The target, a dinitrogenase iron-molybdenum cofactor biosynthesis domain-containing protein from Bacillota: MIKVAFCSEDMQHVDAHFALSSNIVIYEFLPASFHRVKTKSFKSQTGQETETINERRLAERIEAIQDCDILYCSQIGSPAAARLINHNIFPMQTKENLLIEEAACRLQRMFHKNPPHWLENKFQRGGA

The starting nanobody: EVQVVESGGGLVQPGGSLRLSCAASGFTFGERMEQLGWYRQAPGNQHERVAIILRIGVAGYPDSVKGRFTISRDNAKNTGYLQMNSLKSEDTAVYYCATWVQDDDLNGSTYWGQGTQVTVSS

This is the structural model for those sequences.
Amino acid sequence: MIKVAFCSEDMQHVDAHFALSSNIVIYEFLPASFHRVKTKSFKSQTGQETETINERRLAERIEAIQDCDILYCSQIGSPAAARLINHNIFPMQTKENLLIEEAACRLQRMFHKNPPHWLENKFQRGGA
Amino acid sequence: EVQVVESGGGLVQPGGSLRLSCAASGFTFGERMEQLGWYRQAPGNQHERVAIILRIGVAGYPDSVKGRFTISRDNAKNTGYLQMNSLKSEDTAVYYCATWVQDDDLNGSTYWGQGTQVTVSS
């Protein structure tokens, strides 16, 4: 089972920066299917940007996806990406404004054909 | 076709250093969304990831090697590296490089090398 978090403003497209996303939509991937299992919404920023507020914003998003394997977003900064990698959450980006359902279909085909190496810690090549 | 080939393995004494290389062909580091990783497998054990580096230069390590191992890449030489310092007998394993390379439709494929033996013993 693989869990993927999608950063979205409208809950339909992968169109949000991870640290600023209004919604994170989580899908569960099974061998023959996938489905939406959770949506987490975050309050709009309405005040001063401070380092403390920015850190809390990032921390709450990381907490919301701590059980996910992949974060799929339009943008992510290097500090956020480093924290995700340290939690074994692998960031992926798109510039295409994909529908979440289309991104999920593409991911499922990739998982069946050639899973990413960081999802195959038990991977064996030509082994008996 | 995409290919990666490891080199630089060998026999080393405890406390020594080795630098492994992962030469890539069929794609160019920095031009595609790619994720390069180093893995090791000792007999009777599962693969263990020991390093990963993203296209944007962010690297991650498990606690077992943090502070001793460093992953890097040289895009001009199309080669990734694993610098291994302060080697211990428990680091003895076959080391593999692997790359995940995103293709044009936002999917990707993983490519594994054949491995290079690292042996740490007196």

The site on the target combined a largely hydrophobic strand (F90, P91, M92), helix residues such as I85, R106 and M110, and a loop running from N114 to W118. Residues are numbered sequentially along each chain, not by an antibody scheme. None of these nanobodies was made or assayed, so every structure and outcome here is a prediction.

The first variant changed W100->M in the binder's CDR3. The starting design had no reliable pose, so the tryptophan's contacts were unknown. The modelled interface deteriorated. The methionine version could not be placed reliably either, leaving no structural explanation. The start remained the parent, the best design so far and the base for the next change.

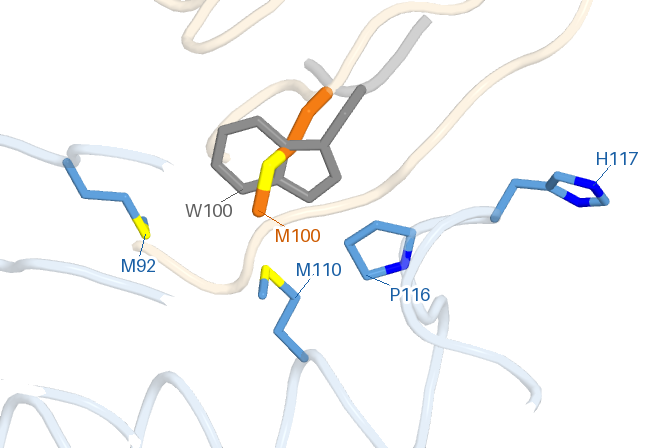
W100->M near target M92, M110, P116 and H117, with the old side chain gray, the new one orange and target residues blue. Dashes in these pictures mark polar contacts in a single prediction; a bond that most other predictions lack is treated as absent in the text.

Next came L36->Y in CDR1, where the old contacts were equally uncertain. The modelled interface stayed about the same. The tyrosine found no lasting partner on the target, which may be why it mattered little, and it was not kept.

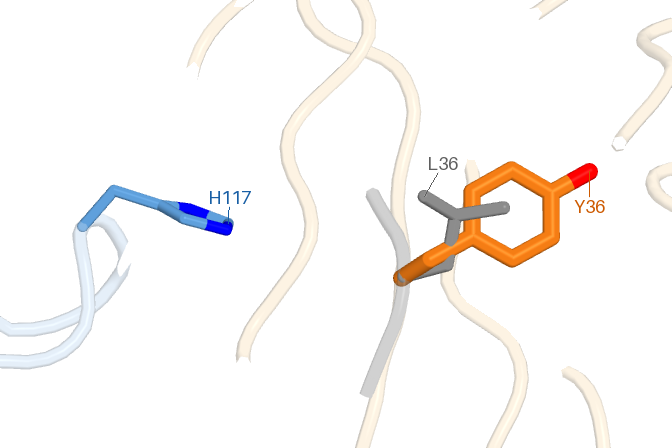
L36->Y, shown with target H117.

W100->F replaced the still unplaced CDR3 tryptophan with a smaller aromatic. The modelled interface improved greatly, and this variant became the parent. The phenylalanine settled against target M110, P116 and W118. Since both tryptophan and methionine did less well, this hydrophobic patch probably preferred a compact, rigid ring to a larger ring or a flexible chain.

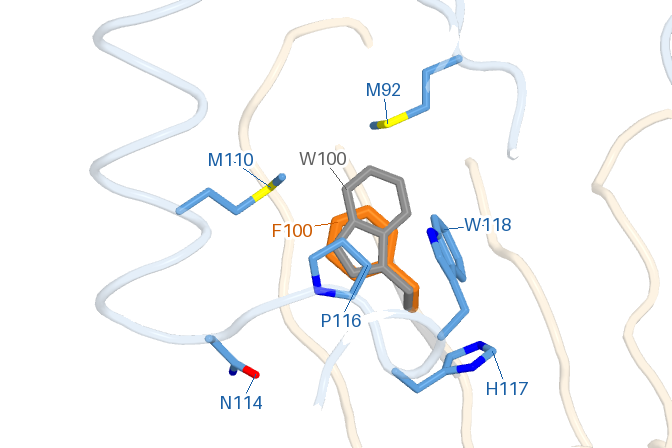
W100->F among target M92, M110, N114, P116, H117 and W118.

In CDR1, Q35->S shortened a glutamine that lay against target W118 and hydrogen-bonded through its backbone to target H117. The result was a large improvement in the modelled interface, and the change was carried forward. The serine hydrogen-bonded to both residues, suggesting that a short polar group fitted better beside the loop. Elsewhere, binder D105 lost its packing against target E96, as did binder L106 against target L98 and A103.

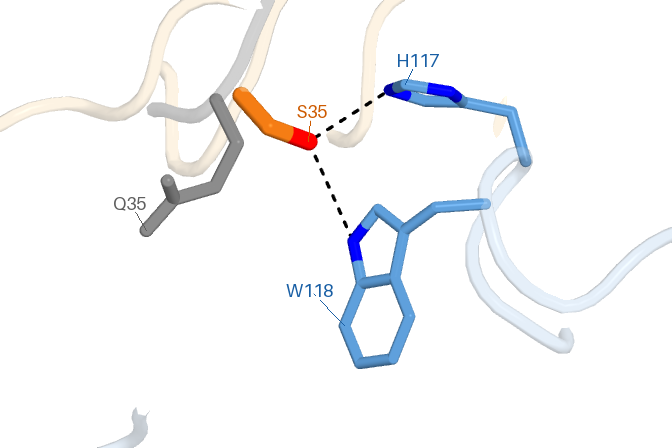
Q35->S beside target H117 and W118.

D105->G removed a CDR3 aspartate that formed a salt bridge with target R106 but also sat near the like charge of target E96. The modelled interface deteriorated. Glycine made no consistent contact, so the lost interactions, perhaps with added loop flexibility, seemed to outweigh any relief from repulsion.

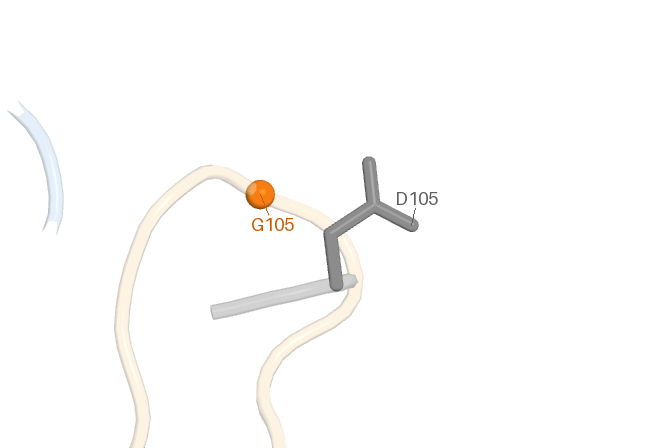
D105->G, with the old binder laid onto the new pose and no target residue close enough to draw.

A98->Q changed a CDR3 alanine that rested against target H117. The modelled interface deteriorated sharply, and the binder no longer had a dependable pose. There was probably too little room beside the histidine for a glutamine.

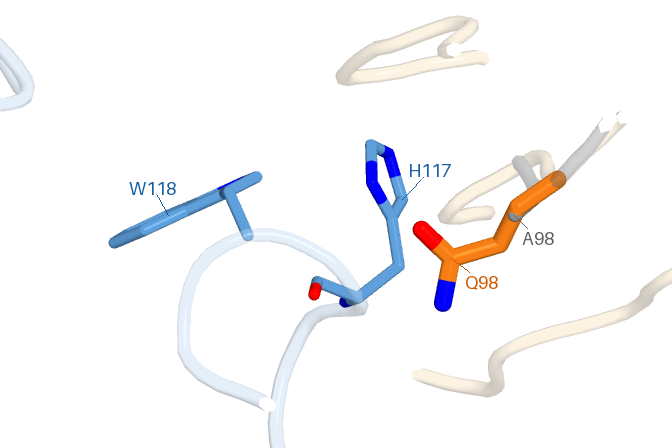
A98->Q laid onto the parent's pose, with target H117 and W118.

One variant paired E34->Y in CDR1 with G60->A in CDR2. The glutamate had no stable contact, and the glycine only grazed target I85 and N86. Together the changes improved the modelled interface, and both entered the parent. The tyrosine packed against target P91, M92 and W118 and hydrogen-bonded to the P91 backbone, while the alanine met target I85. In CDR3, D104 gained a salt bridge to target R106, and D105 gained hydrogen bonds to target Y72 and T94. Covering more hydrophobic surface plausibly helped, though this variant could not divide the credit.

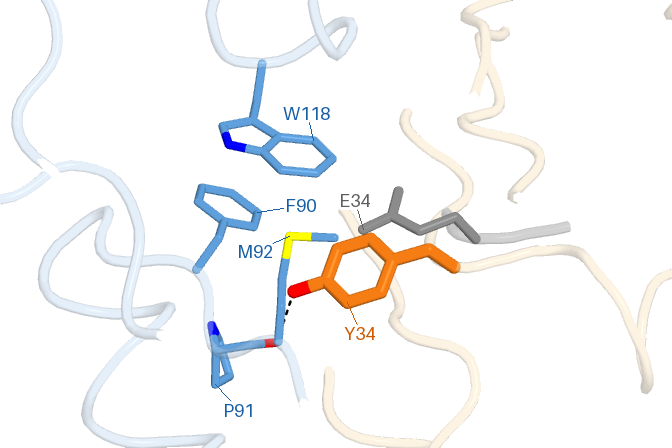
E34->Y with target F90, P91, M92 and W118.

G108->R and S109->T came together in CDR3, where the glycine brushed target M110 and N114 and the serine lay against N114. The modelled interface deteriorated. The arginine reached target M92 and the threonine hydrogen-bonded to N114, but the pose moved. Although the binder gained packing on target F90 and I85, its Y34 lost hold of target P91 and M92. That was apparently a poor trade, and neither change could be blamed alone.

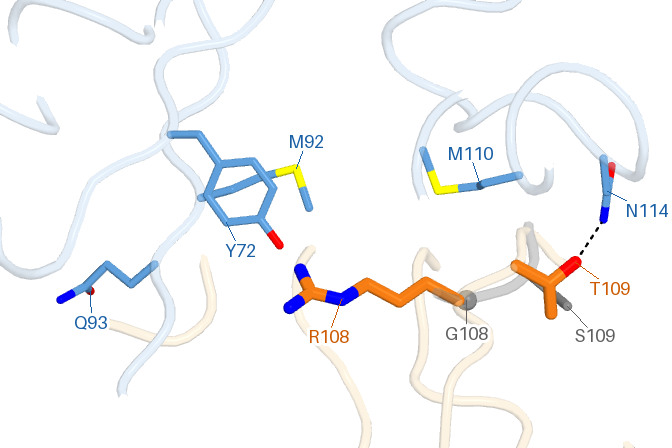
G108->R and S109->T with target Y72, M92, Q93, M110 and N114.

L54->V trimmed a CDR2 leucine that touched target I85, F90 and P91. This left the modelled interface essentially level, and the parent kept its leucine. Valine still reached I85 and F90, and binder Y34 picked up F90, while some packing on target A81, I85 and N114 was lost elsewhere. Either branched hydrophobic residue seemed adequate here.

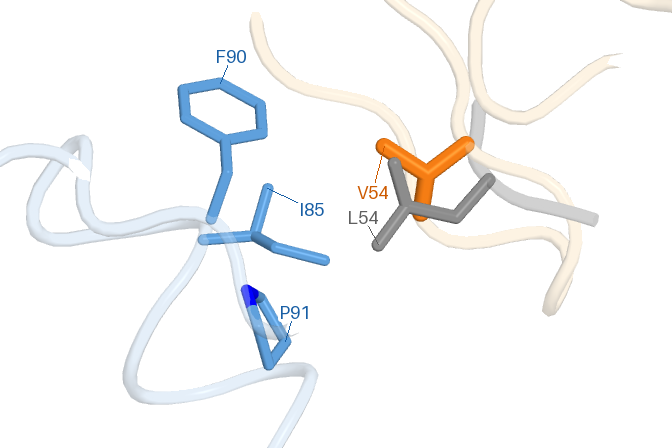
L54->V against target I85, F90 and P91.

In CDR3, N107->M replaced an asparagine that only skimmed target M110. The modelled interface deteriorated, even though the methionine nestled among target Y72, M92, A103, R106, L107 and M110. The binder again gained packing on target F90 and I85 while its Y34 lost target P91 and M92. The methionine may have competed with that tyrosine for the surface around M92.

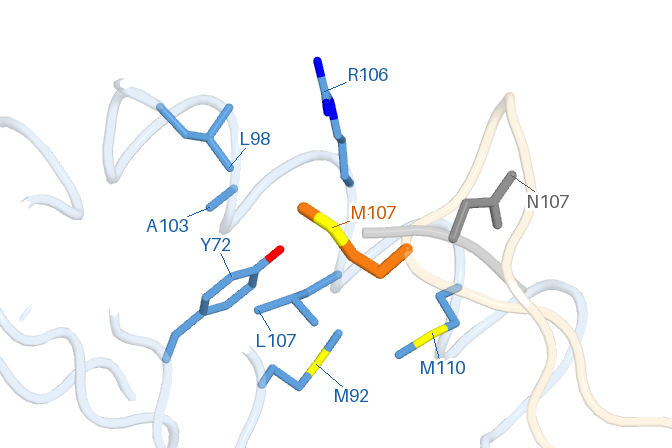
N107->M among target Y72, M92, L98, A103, R106, L107 and M110.

The neighbouring change, L106->M, involved a binder leucine seated against target Y72, L98, A103, R106 and L107. The modelled interface held roughly steady, and the parent stood. Methionine kept those partners and added target T94, suggesting that this pocket accepted either nonpolar chain.

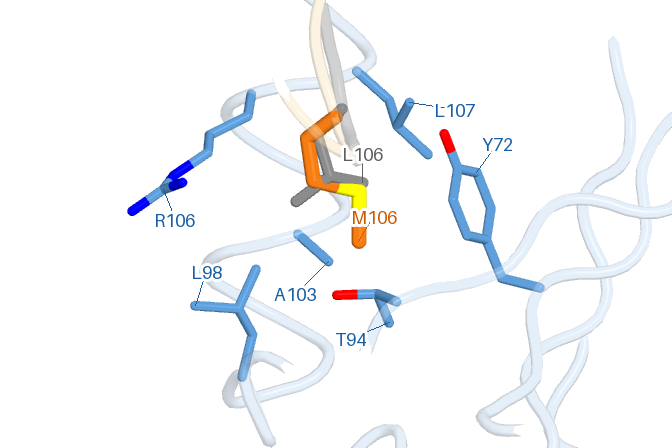
L106->M with target Y72, T94, L98, A103, R106 and L107.

T110->D altered a CDR3 threonine that hydrogen-bonded to the backbone of target P115 and H117 and leaned on H117. A large deterioration of the modelled interface followed. Aspartate kept the H117 contacts and touched target P116, but the P115 bond vanished, and binder S109 left target N114. A charged aspartate cannot donate a hydrogen bond as threonine's hydroxyl can, which likely made it a poor neighbour for the proline's carbonyl.

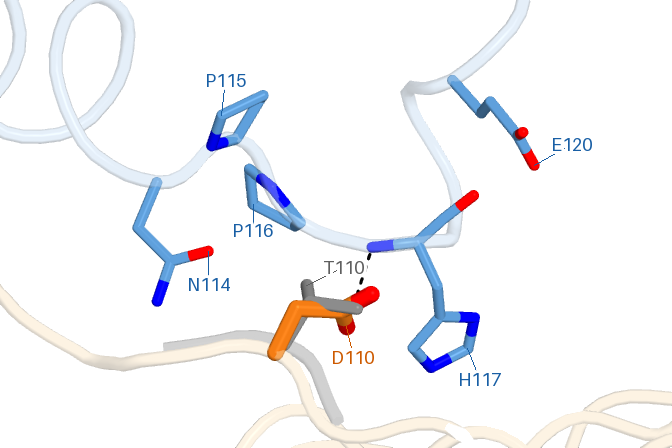
T110->D beside target N114, P115, P116, H117 and E120.

A59->V and A98->L enlarged two binder alanines, the first in CDR2 at the edge of target I85, the second against target H117. The modelled interface deteriorated markedly. The valine made no lasting contact, and the leucine stayed on H117 in a shifted pose. Binder H47 reached H117 too, while binder Y34 traded target P91 and W118 for F90. Crowding at position 98 would agree with the glutamine result, but the two changes were not separated.

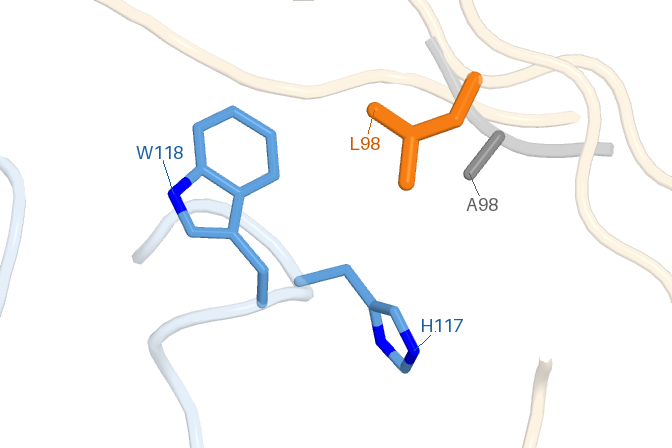
A98->L with target H117 and W118.

D105->P returned to the CDR3 aspartate. In the current parent it hydrogen-bonded to target T94 and the K95 backbone, and through its own backbone to target Y72, while still lying near target E96. The modelled interface deteriorated. Proline merely rested against E96, and binder S109 lost contact with target N114. Like glycine, proline lacks a polar side chain, which probably contributed to both results.

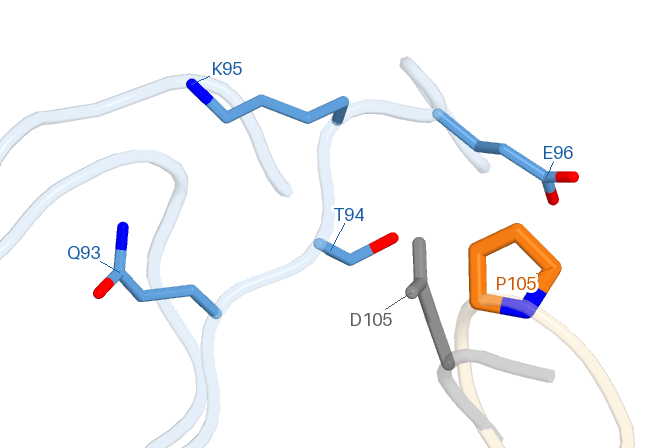
D105->P near target Q93, T94, K95 and E96.

Y34->N exchanged the CDR1 tyrosine that covered target P91, M92 and W118 and bonded to the P91 backbone. The modelled interface deteriorated steeply. Asparagine offered only a hydrogen bond to W118, and binder V58 came away from target I85. A small amide apparently could not match the ring's reach and surface.

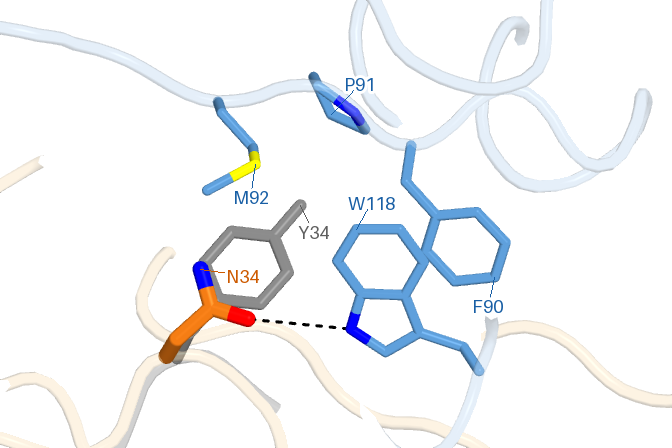
Y34->N with target F90, P91, M92 and W118.

Y34->G put glycine in place of the same tyrosine, with the same contacts to begin with. Here too the modelled interface deteriorated greatly. Glycine had no persistent partner, and although binder S35 gained contacts with target F90 and H117, CDR3 lost its salt bridge to target R106 and its bonds to target Y72 and T94. Those links had arrived with the tyrosine, so the ring may have steadied the wider interface.

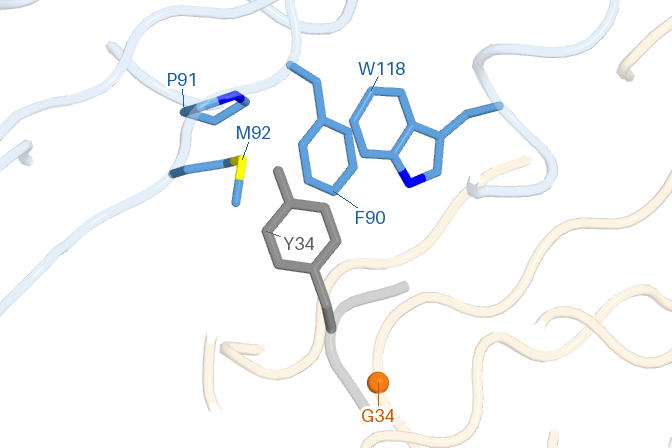
Y34->G with target F90, P91, M92 and W118.

The best design carried E34->Y, Q35->S, G60->A and W100->F, and its confidently modelled interface was far better than the start's: EVQVVESGGGLVQPGGSLRLSCAASGFTFGERMYSLGWYRQAPGNQHERVAIILRIGVAAYPDSVKGRFTISRDNAKNTGYLQMNSLKSEDTAVYYCATFVQDDDLNGSTYWGQGTQVTVSS

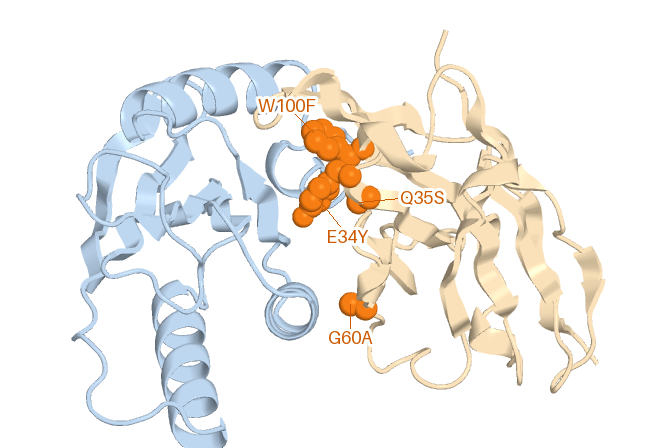
The whole final complex, with the target pale blue, the binder pale orange and the side chains that differ from the start as orange spheres.

The predictions favored a binder that closely surrounded target H117 and W118. That meant a compact aromatic at binder position 100, a short polar serine at 35, a small alanine at 98 and a hydroxyl at 110, with binder Y39, I52 and W112 also touching this loop. On the target strand, they favored tyrosine at binder position 34, which supplied both packing and a bond to the P91 backbone.

Farther out, binder positions 54 and 106 each tolerated a similar hydrophobic residue, while 105 did best as an aspartate making polar contacts. The predictions argued against bulk at 98, a carboxylate at 110, glycine or proline at 105, and small residues at 34. They also suggested caution with long side chains at 107 or 108, since the variants that reached target M92 from there lost the tyrosine's hold on the strand.